Researcher: How does an antibody grip a surface where arginines and glutamates surround a few small greasy patches? The target is the RNA-binding protein Hfq, and the binder is an Fv, numbered sequentially along each chain.

Target: MSRMGINIQETFLNLCRREQTRCIVYLVNGVQLRGVITGFDNFTILLEDENRQQIVYKHAVTTVQPMRRLPDVFTSDEEGAAPRSAEPLETALERE

Starting design: VH: EVQLVESGGGLVQPKGSLKLSCAASGFTSSLWILNWVRQAPGKGLEWVARIDNAMDNYVTYYADSVKDRFTISRDDSQSMLYLQMNNLKTEDTAMYYCVRGEFTYWGQGTSVTVSS VL: DIQMTQSPASLSASVGETVTITCRASGNIKSYLAWFQQKQGKSPQLLVYNSNILEDGVPSRFSGSGSGTQYSLKINSLQPEDFGSYYCQHDYDIPYTFGGGTKLEIK

Predicted complex (target, then binder):
């Protein structure tokens, strides 16, 4: 975790939720769940696809993979608003 | 199944006003970004406005062509999206579509004609 | 604002041919690009998002490619149901903009 109190899990999941990008959620048992993350809390992820809603328990998750790279927020405290046109998230993630 | 149904279109004179509605069903609409997109007769597509959900404070965004004349809003308790259109111009004549945030689901559209 | 320049504006082709439609963005959109199909009298339908990912249910004869400012939609082995209008769109930043469209007609 960075000195500025950035929670990588919370920040990453919140970007997925705000961007409403399609994700693949990989479970420990090898199952892959596809959908849009529409909410989450400390223990769960709310995943929506077509006519299906489901709660996914984080302890069963190995990976959350958005289908495109997210905006860069690890160098800024700014959240919300439409996709940014500068300093995308992929640049920050590549330095880690 | 996901459905978006627009209504409220019609014929209106220049400088008039009209309010469009979109009824959402088949998904938890209150969790989603919602958009209006329009298409003038025989022309291409133009994004008009976006409204975020409550978790993102219902922040709104507008195309420059409609800014200060159009107001996007939503009523999550009724699963409704709205577009208040004021000071209408002939170039606002179009089919208006309600569109879910990732642009996967589109309504059938409601027609707005602005002419004297 | 980022403008999308789509070409050609119209295209005539026969069933079984392969066609390519292109879009150029006035600035780098980082593959935040979608392709839509619109049949006469119908709403647009999403075909491709993030430049190269097919929406579920879209036939594999459609493919998207490109990066930066240059993007393409390729339709292999055209079928009768593929005729209609095609639009690109970026969602990189506000305002979202669409290309001017390509009308694909039977030769």
């Amino acid at each position: 975790m960075s000195r500025m109190g950035i929670n990588i899990q919370e920040t990453f999941l919140n970007l997925c939720r705000r961007e409403q990008t399609r994700c693949i959620v990989y479970l420990v048992n090898g199952v892959q769940l596809r959908g849009v993350i529409t909410g989450f809390d400390n223990f769960t992820i709310l995943l929506e696809d077509e006519n299906r809603q489901q709660i996914v328990y984080k302890h069963a998750v190995t990976t959350v993979q958005p289908m495109r790279r997210l905006p860069d927020v690890f160098t800024s405290d700014e959240e919300g608003a439409a996709p940014r046109s500068a300093e995308p998230l992929e640049t920050a993630l590549e330095r880690e | 199944e996901v459905q978006l149904v627009e209504s409220g279109g019609g014929l209106v004179q220049p400088k008039g006003s009209l309010k469009l509605s979109c009824a959402a069903s088949g998904f938890t609409s209150s969790l989603w970004i919602l958009n209006w997109v329009r298409q003038a007769p025989g022309k291409g597509l133009e994004w008009v406005a976006r409204i975020d959900n409550a978790m993102d404070n219902y922040v709104t965004y507008y195309a420059d062509s409609v800014k200060d004349r159009f107001t996007i809003s939503r009523d999550d308790s009724q699963s409704m999206l709205y577009l208040q259109m004021n000071n209408l111009k002939t170039e606002d004549t179009a089919m208006y579509y309600c569109v879910r945030g990732e642009f996967t689901y589109w309504g059938q559209g409601t027609s707005v004609t602005v002419s004297s | 604002d980022i403008q999308m320049t789509q070409s050609p504006a119209s295209l005539s082709a026969s069933v079984g041919e392969t066609v390519t439609i292109t879009c150029r963005a006035s600035g780098n959109i980082k593959s935040y690009l979608a392709w839509f199909q619109q049949k006469q009298g119908k709403s647009p339908q999403l075909l491709v998002y993030n430049s190269n990912i097919l929406e579920d249910g879209v036939p594999s004869r459609f493919s998207g490619s490109g990066s930066g400012t240059q993007y393409s939609l390729k339709i292999n082995s055209l079928q009768p149901e593929d005729f209609g209008s095609y639009y690109c769109q970026h969602d990189y930043d506000i305002p979202y903009t669409f290309g001017g469209g390509t009308k694909l007609e039977i030769k």

Modeller: It must pair charges and satisfy polar groups while covering those patches. Every structure and outcome here is a computed estimate, with nothing measured. Initially, the heavy chain meets target R17, Q20, T38 and E48, the light chain meets target M67, R68 and R69, and both reach target R22.

Researcher: Do heavy-chain I33K with light-chain D91Q and D93Q raise, lower or preserve binding?

Modeller: They lower predicted binding. Heavy-chain I33 lay against target Q20, light-chain D91 paired with target R68, and light-chain D93 grazed target P83. The mutant cannot be placed reliably, but losing acids and adding lysine plausibly suits an arginine-rich site poorly.

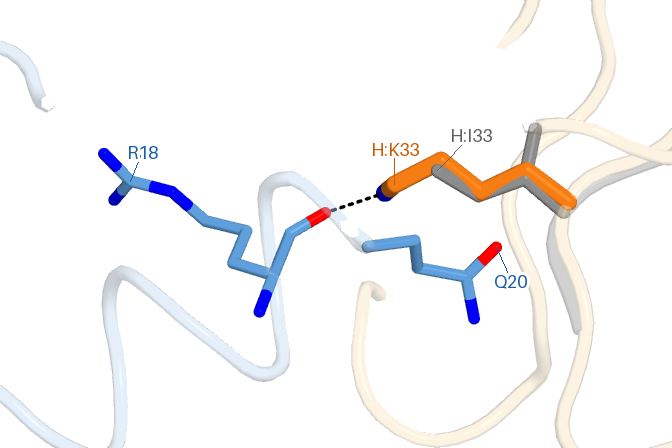
Heavy-chain I33K near target R18 and Q20, with the old side chain gray, the new one orange and target residues blue. Here and below, any dashes link polar atoms that lie close in one sampled model; the description keeps to bonds found in a majority of the models.

Researcher: Do heavy-chain N53T and light-chain Y92G loosen the hold?

Modeller: No, the predicted hold becomes firmer, and this becomes the running best. Heavy-chain 53 still only brushes target R17 and Q20. Light-chain 92 gives up target S85 and just reaches R68. The binder repositions, though these faint contacts don't explain the gain.

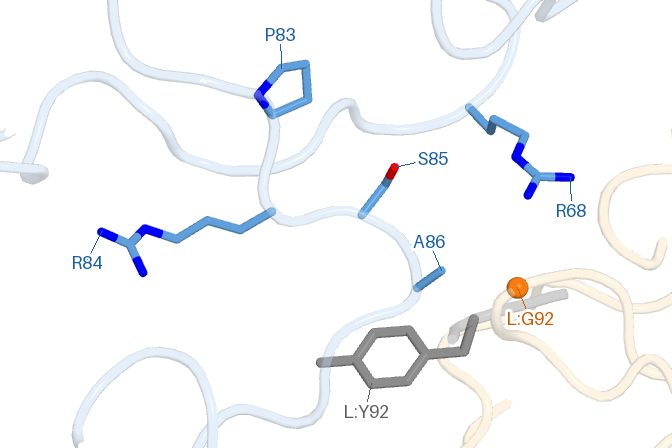
Light-chain Y92G with target R68 and P83 through A86.

Researcher: Heavy-chain W32Y and Y105R: gain, loss or wash?

Modeller: A predicted loss. The tyrosine keeps tryptophan's hydrogen bond to target E48 but leaves V36 uncovered. The arginine pairs with target E50, previously only grazed, while heavy-chain T104 loses its hydrogen bond to target R22. The new salt bridge apparently cannot compensate.

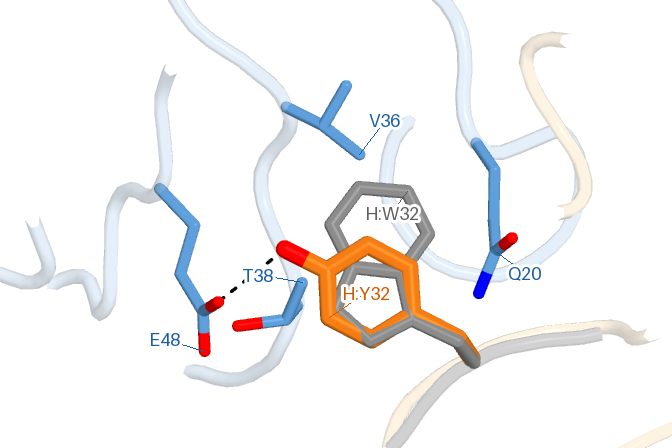
Heavy-chain W32Y with target Q20, V36, T38 and E48.

Researcher: After heavy-chain I33L and D56T with light-chain I94G, is binding more or less avid?

Modeller: Less avid, the prediction suggests. The leucine reaches target R18 as well as Q20, and the glycine hardly engages. Threonine forfeits the salt bridge to target R17, which heavy-chain D52 takes over as the binder moves. Heavy-chain L31 also loses its backbone hydrogen bond to target Q20, a possible cost.

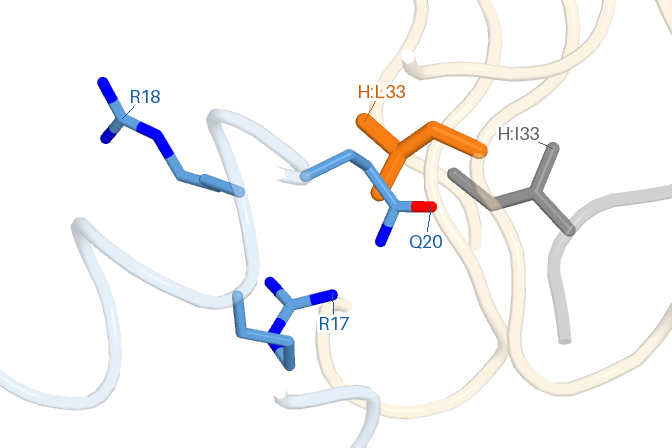
Heavy-chain I33L with target R17, R18 and Q20.

Researcher: How is binding affected by light-chain Y32W and N50W?

Modeller: Very negatively, as modelled. Both original residues lay against target R68, hydrogen-bonding to the backbone of R69 and M67 respectively. No dependable arrangement emerges for the mutant; perhaps the tryptophans crowd a loop that needs precisely placed polar partners.

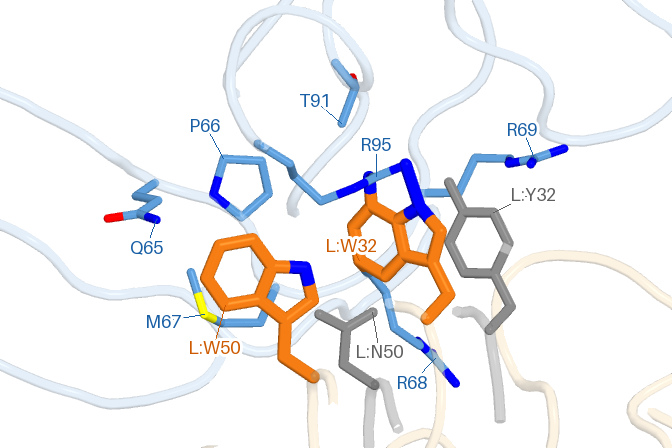
Light-chain Y32W and N50W around target M67, R68 and R69.

Researcher: Should heavy-chain I33V, D56E and T104I be avoided?

Modeller: As a set, yes: predicted binding drops sharply. Glutamate keeps the salt bridge to target R17, but position 33 loses its backbone hydrogen bond to target Q20, and isoleucine cannot hydrogen-bond to target R22. The binder shifts, bringing heavy-chain R50 near target R18, where like charges may repel.

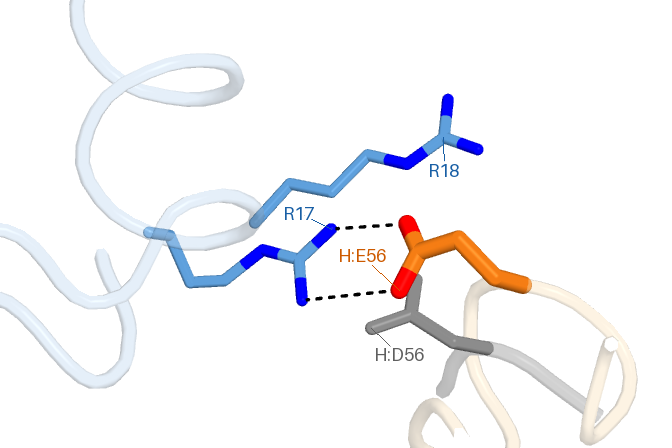
Heavy-chain D56E with target R17 and R18.

Researcher: Which way do heavy-chain L31K and I33V with light-chain D93S move binding?

Modeller: Downward, in the prediction. Lysine trades leucine's contact with target T38 for a salt bridge to E48. Valine retains target Q20, and serine picks up target G80. With the binder displaced, light-chain Y32 loses its hydrogen bond to target R69's backbone, which may outweigh the additions.

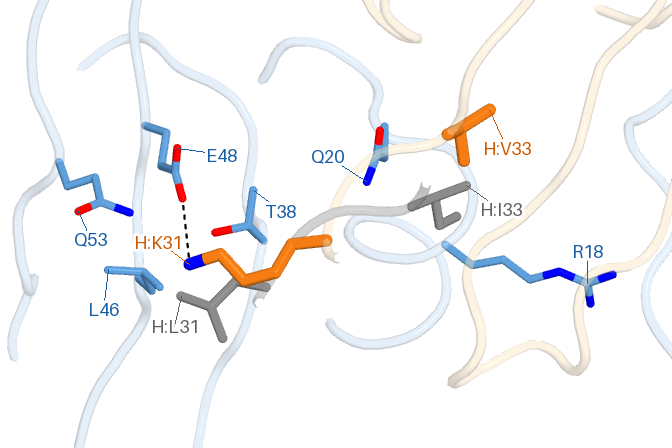
Heavy-chain L31K and I33V near target Q20, T38 and E48.

Researcher: Do heavy-chain W32Y and I33L with light-chain G92L weaken the grip?

Modeller: Yes, the computed grip is much weaker. Tyrosine again abandons target V36, though it touches Q20. Heavy-chain 33 keeps its contacts, and light-chain 92 loses its faint touch on target R68. Such modest differences don't explain so large a fall.

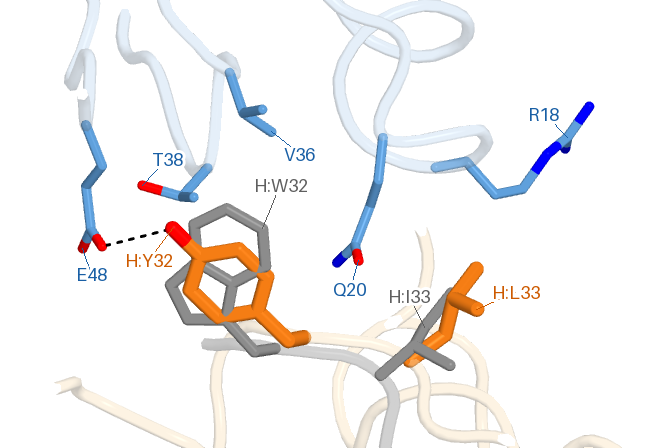
Heavy-chain W32Y and I33L near target Q20, V36, T38 and E48.

Researcher: Heavy-chain T104D with light-chain E55Y and D91W: gain, loss or wash?

Modeller: A large predicted loss. Heavy-chain T104 hydrogen-bonded to target R22, while light-chain E55 and D91 formed salt bridges with target R22 and R68. The mutant's placement is too uncertain to read, but replacing those acids with bulky rings probably leaves the arginines poorly partnered.

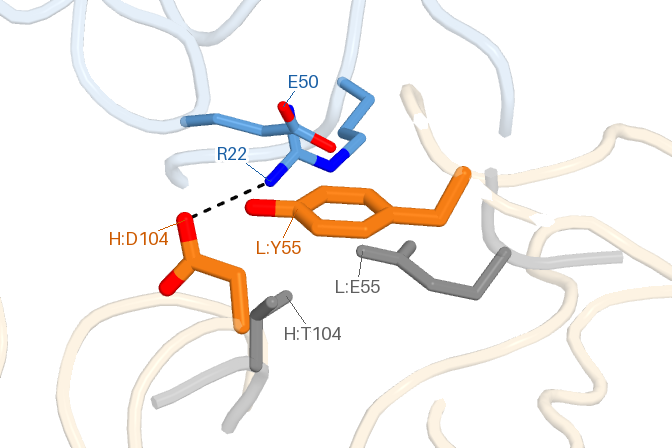
Light-chain E55Y and heavy-chain T104D near target R22 and E50.

Researcher: With heavy-chain D56G and Y105I plus light-chain Y49I, is binding tighter or looser?

Modeller: Looser, by prediction. Glycine drops the salt bridge to target R17, and heavy-chain 105 leaves target E50. Light-chain 49, whose ring covered target R22 and M67, now only skims M67. The binder settles differently, losing heavy-chain T104's hydrogen bond to R22, and new contacts with target L46 and R18 seem insufficient.

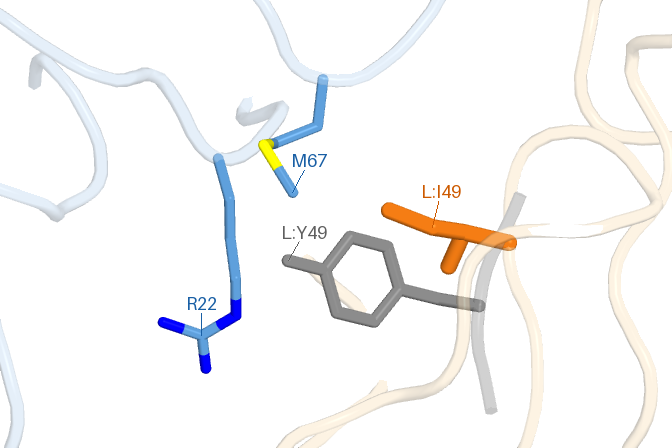
Light-chain Y49I with target R22 and M67.

Researcher: How do heavy-chain W32F and E102L with light-chain D93G affect binding?

Modeller: Positively, as computed, giving a new running best. Phenylalanine still covers target V36, T38 and E48, without tryptophan's hydrogen bond. Leucine rests against target T21 and R68, where glutamate only grazed Q20 and R22. Light-chain 93 stays out of contact. Better nonpolar packing may outweigh losing heavy-chain T104's hydrogen bond and light-chain Y49's contact with target R22.

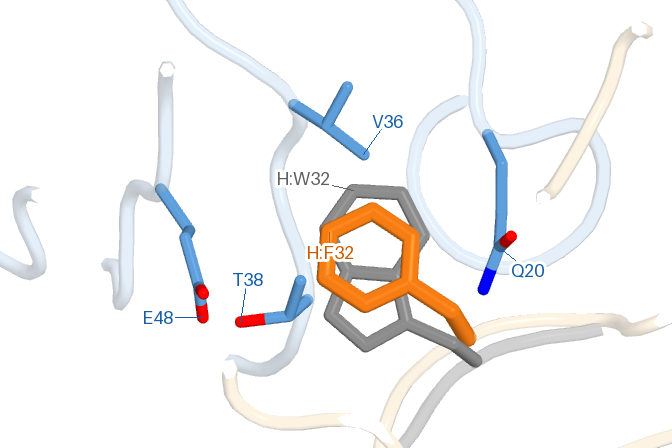
Heavy-chain W32F with target Q20, V36, T38 and E48.

Researcher: Should heavy-chain I33W, L34K and G101S be avoided?

Modeller: No, they boost predicted binding and become the running best. Tryptophan keeps isoleucine's contacts with target Q20 and adds a hydrogen bond to R18's backbone. Serine hydrogen-bonds to Q20, which glycine merely approached, and position 34 stays clear of the target. Light-chain N50 also gains a hydrogen bond to target R69's backbone. These bonds plausibly help, though no change is isolated.

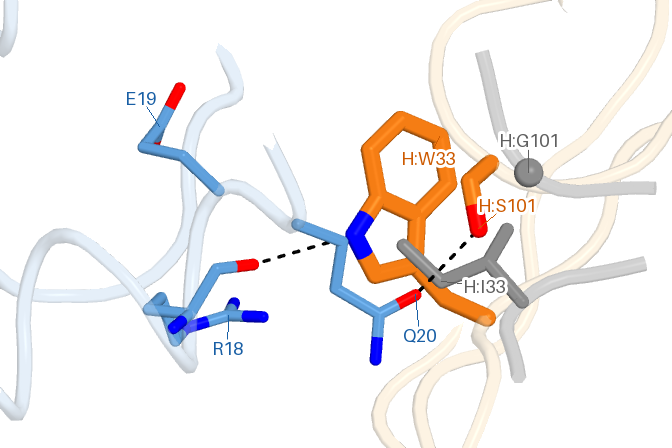
Heavy-chain I33W and G101S with target R18, E19 and Q20.

Researcher: Do heavy-chain T28A with light-chain Y32I and E55M raise, lower or preserve binding?

Modeller: They are expected to lower it. Alanine loses threonine's side-chain hydrogen bonds to target E48 and Q53. Isoleucine touches target R69 but loses R68 and the hydrogen bonds to the R69 and L70 backbone. Methionine leaves target R22, and the binder moves. Each change strips a polar partner, the likely cost.

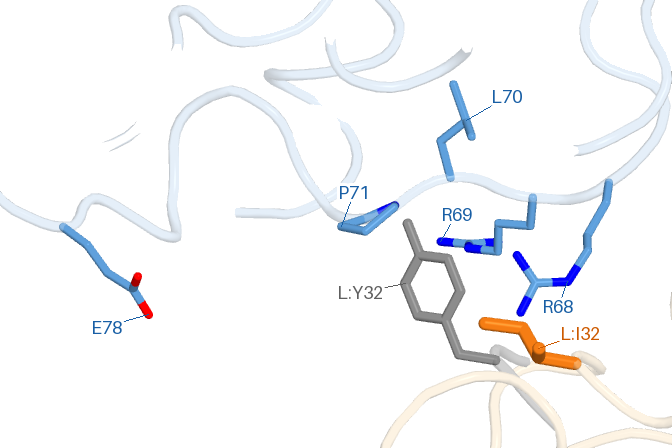
Light-chain Y32I near target R68 through P71.

Researcher: Do heavy-chain W33F and T53V with light-chain P95A reduce the hold?

Modeller: No, the predicted hold is about the same, and the running best stays. Phenylalanine keeps target Q20, valine remains marginal, and alanine stays out of contact. The binder shifts, and the hydrogen bonds from heavy-chain 33 to target R18 and light-chain N50 to target R69 disappear, so they seem dispensable here. The ring itself may matter more.

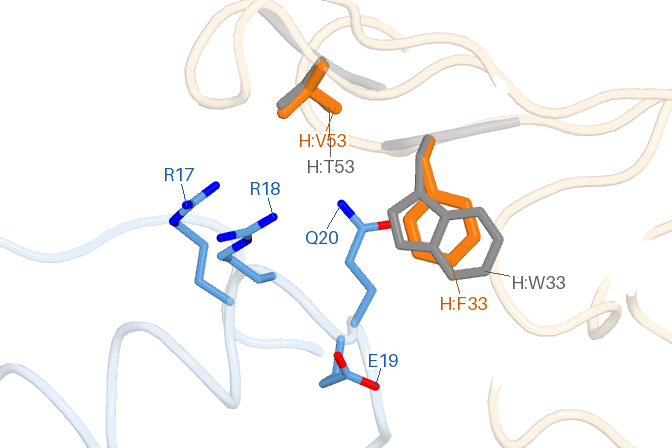
Heavy-chain W33F and T53V near target R17 through Q20, with the old binder laid onto the new pose.

Researcher: Heavy-chain G26I, R50N and T53I: gain, loss or wash?

Modeller: A loss, as modelled. Both isoleucines make only glancing contacts. Position 50 leaves target R18 to hydrogen-bond with R84, which also attracts heavy-chain W33 and D52. The rearrangement breaks heavy-chain T28's hydrogen bond to target Q53 and its backbone bond to E48, plus light-chain N50's bond to target R69, perhaps a poor trade.

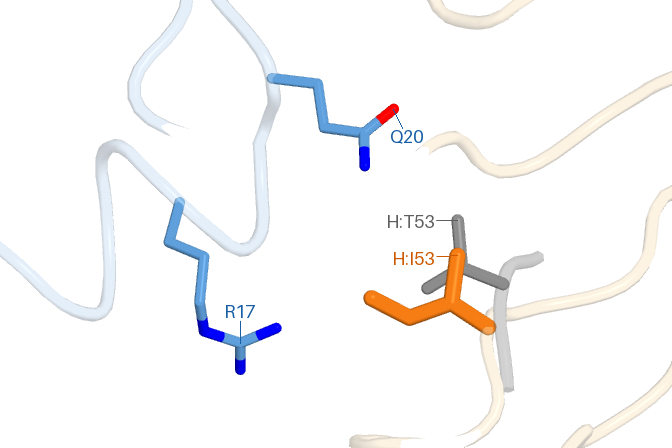
Heavy-chain T53I with target R17 and Q20.

Researcher: Which design is best overall?

Modeller: The one carrying heavy-chain W32F, I33W, L34K, N53T, G101S and E102L with light-chain Y92G and D93G. Its predicted binding far exceeds the start's, with a confidently modelled interface.

Final design: VH: EVQLVESGGGLVQPKGSLKLSCAASGFTSSLFWKNWVRQAPGKGLEWVARIDTAMDNYVTYYADSVKDRFTISRDDSQSMLYLQMNNLKTEDTAMYYCVRSLFTYWGQGTSVTVSS VL: DIQMTQSPASLSASVGETVTITCRASGNIKSYLAWFQQKQGKSPQLLVYNSNILEDGVPSRFSGSGSGTQYSLKINSLQPEDFGSYYCQHDGGIPYTFGGGTKLEIK

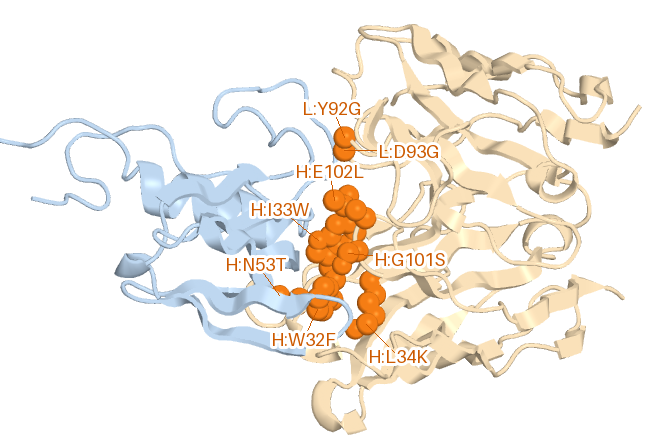
The final complex, with the target pale blue, the binder pale orange and side chains differing from the start as orange spheres.

Researcher: What does this target want from a binder?

Modeller: The predictions favor acids facing its arginines: heavy-chain D56 for target R17 and R18, light-chain E55 for R22, and light-chain D91 for R68. They favor nonpolar cover from heavy-chain L31 and F32 over the target's V36 and T38 patch, and from heavy-chain L102 against target T21 and R68. Target Q20 suits an aromatic at heavy-chain 33 and serine at 101. Heavy-chain T28 supplies hydrogen bonds to target E48 and Q53, as light-chain Y32 and N50 do to the backbone around target R69.

They disfavor mutants that remove those acids or polar groups, put tyrosine at heavy-chain 32, or put tryptophans at light-chain 32 and 50 together. Since the changes come in groups, each single-position preference remains an inference.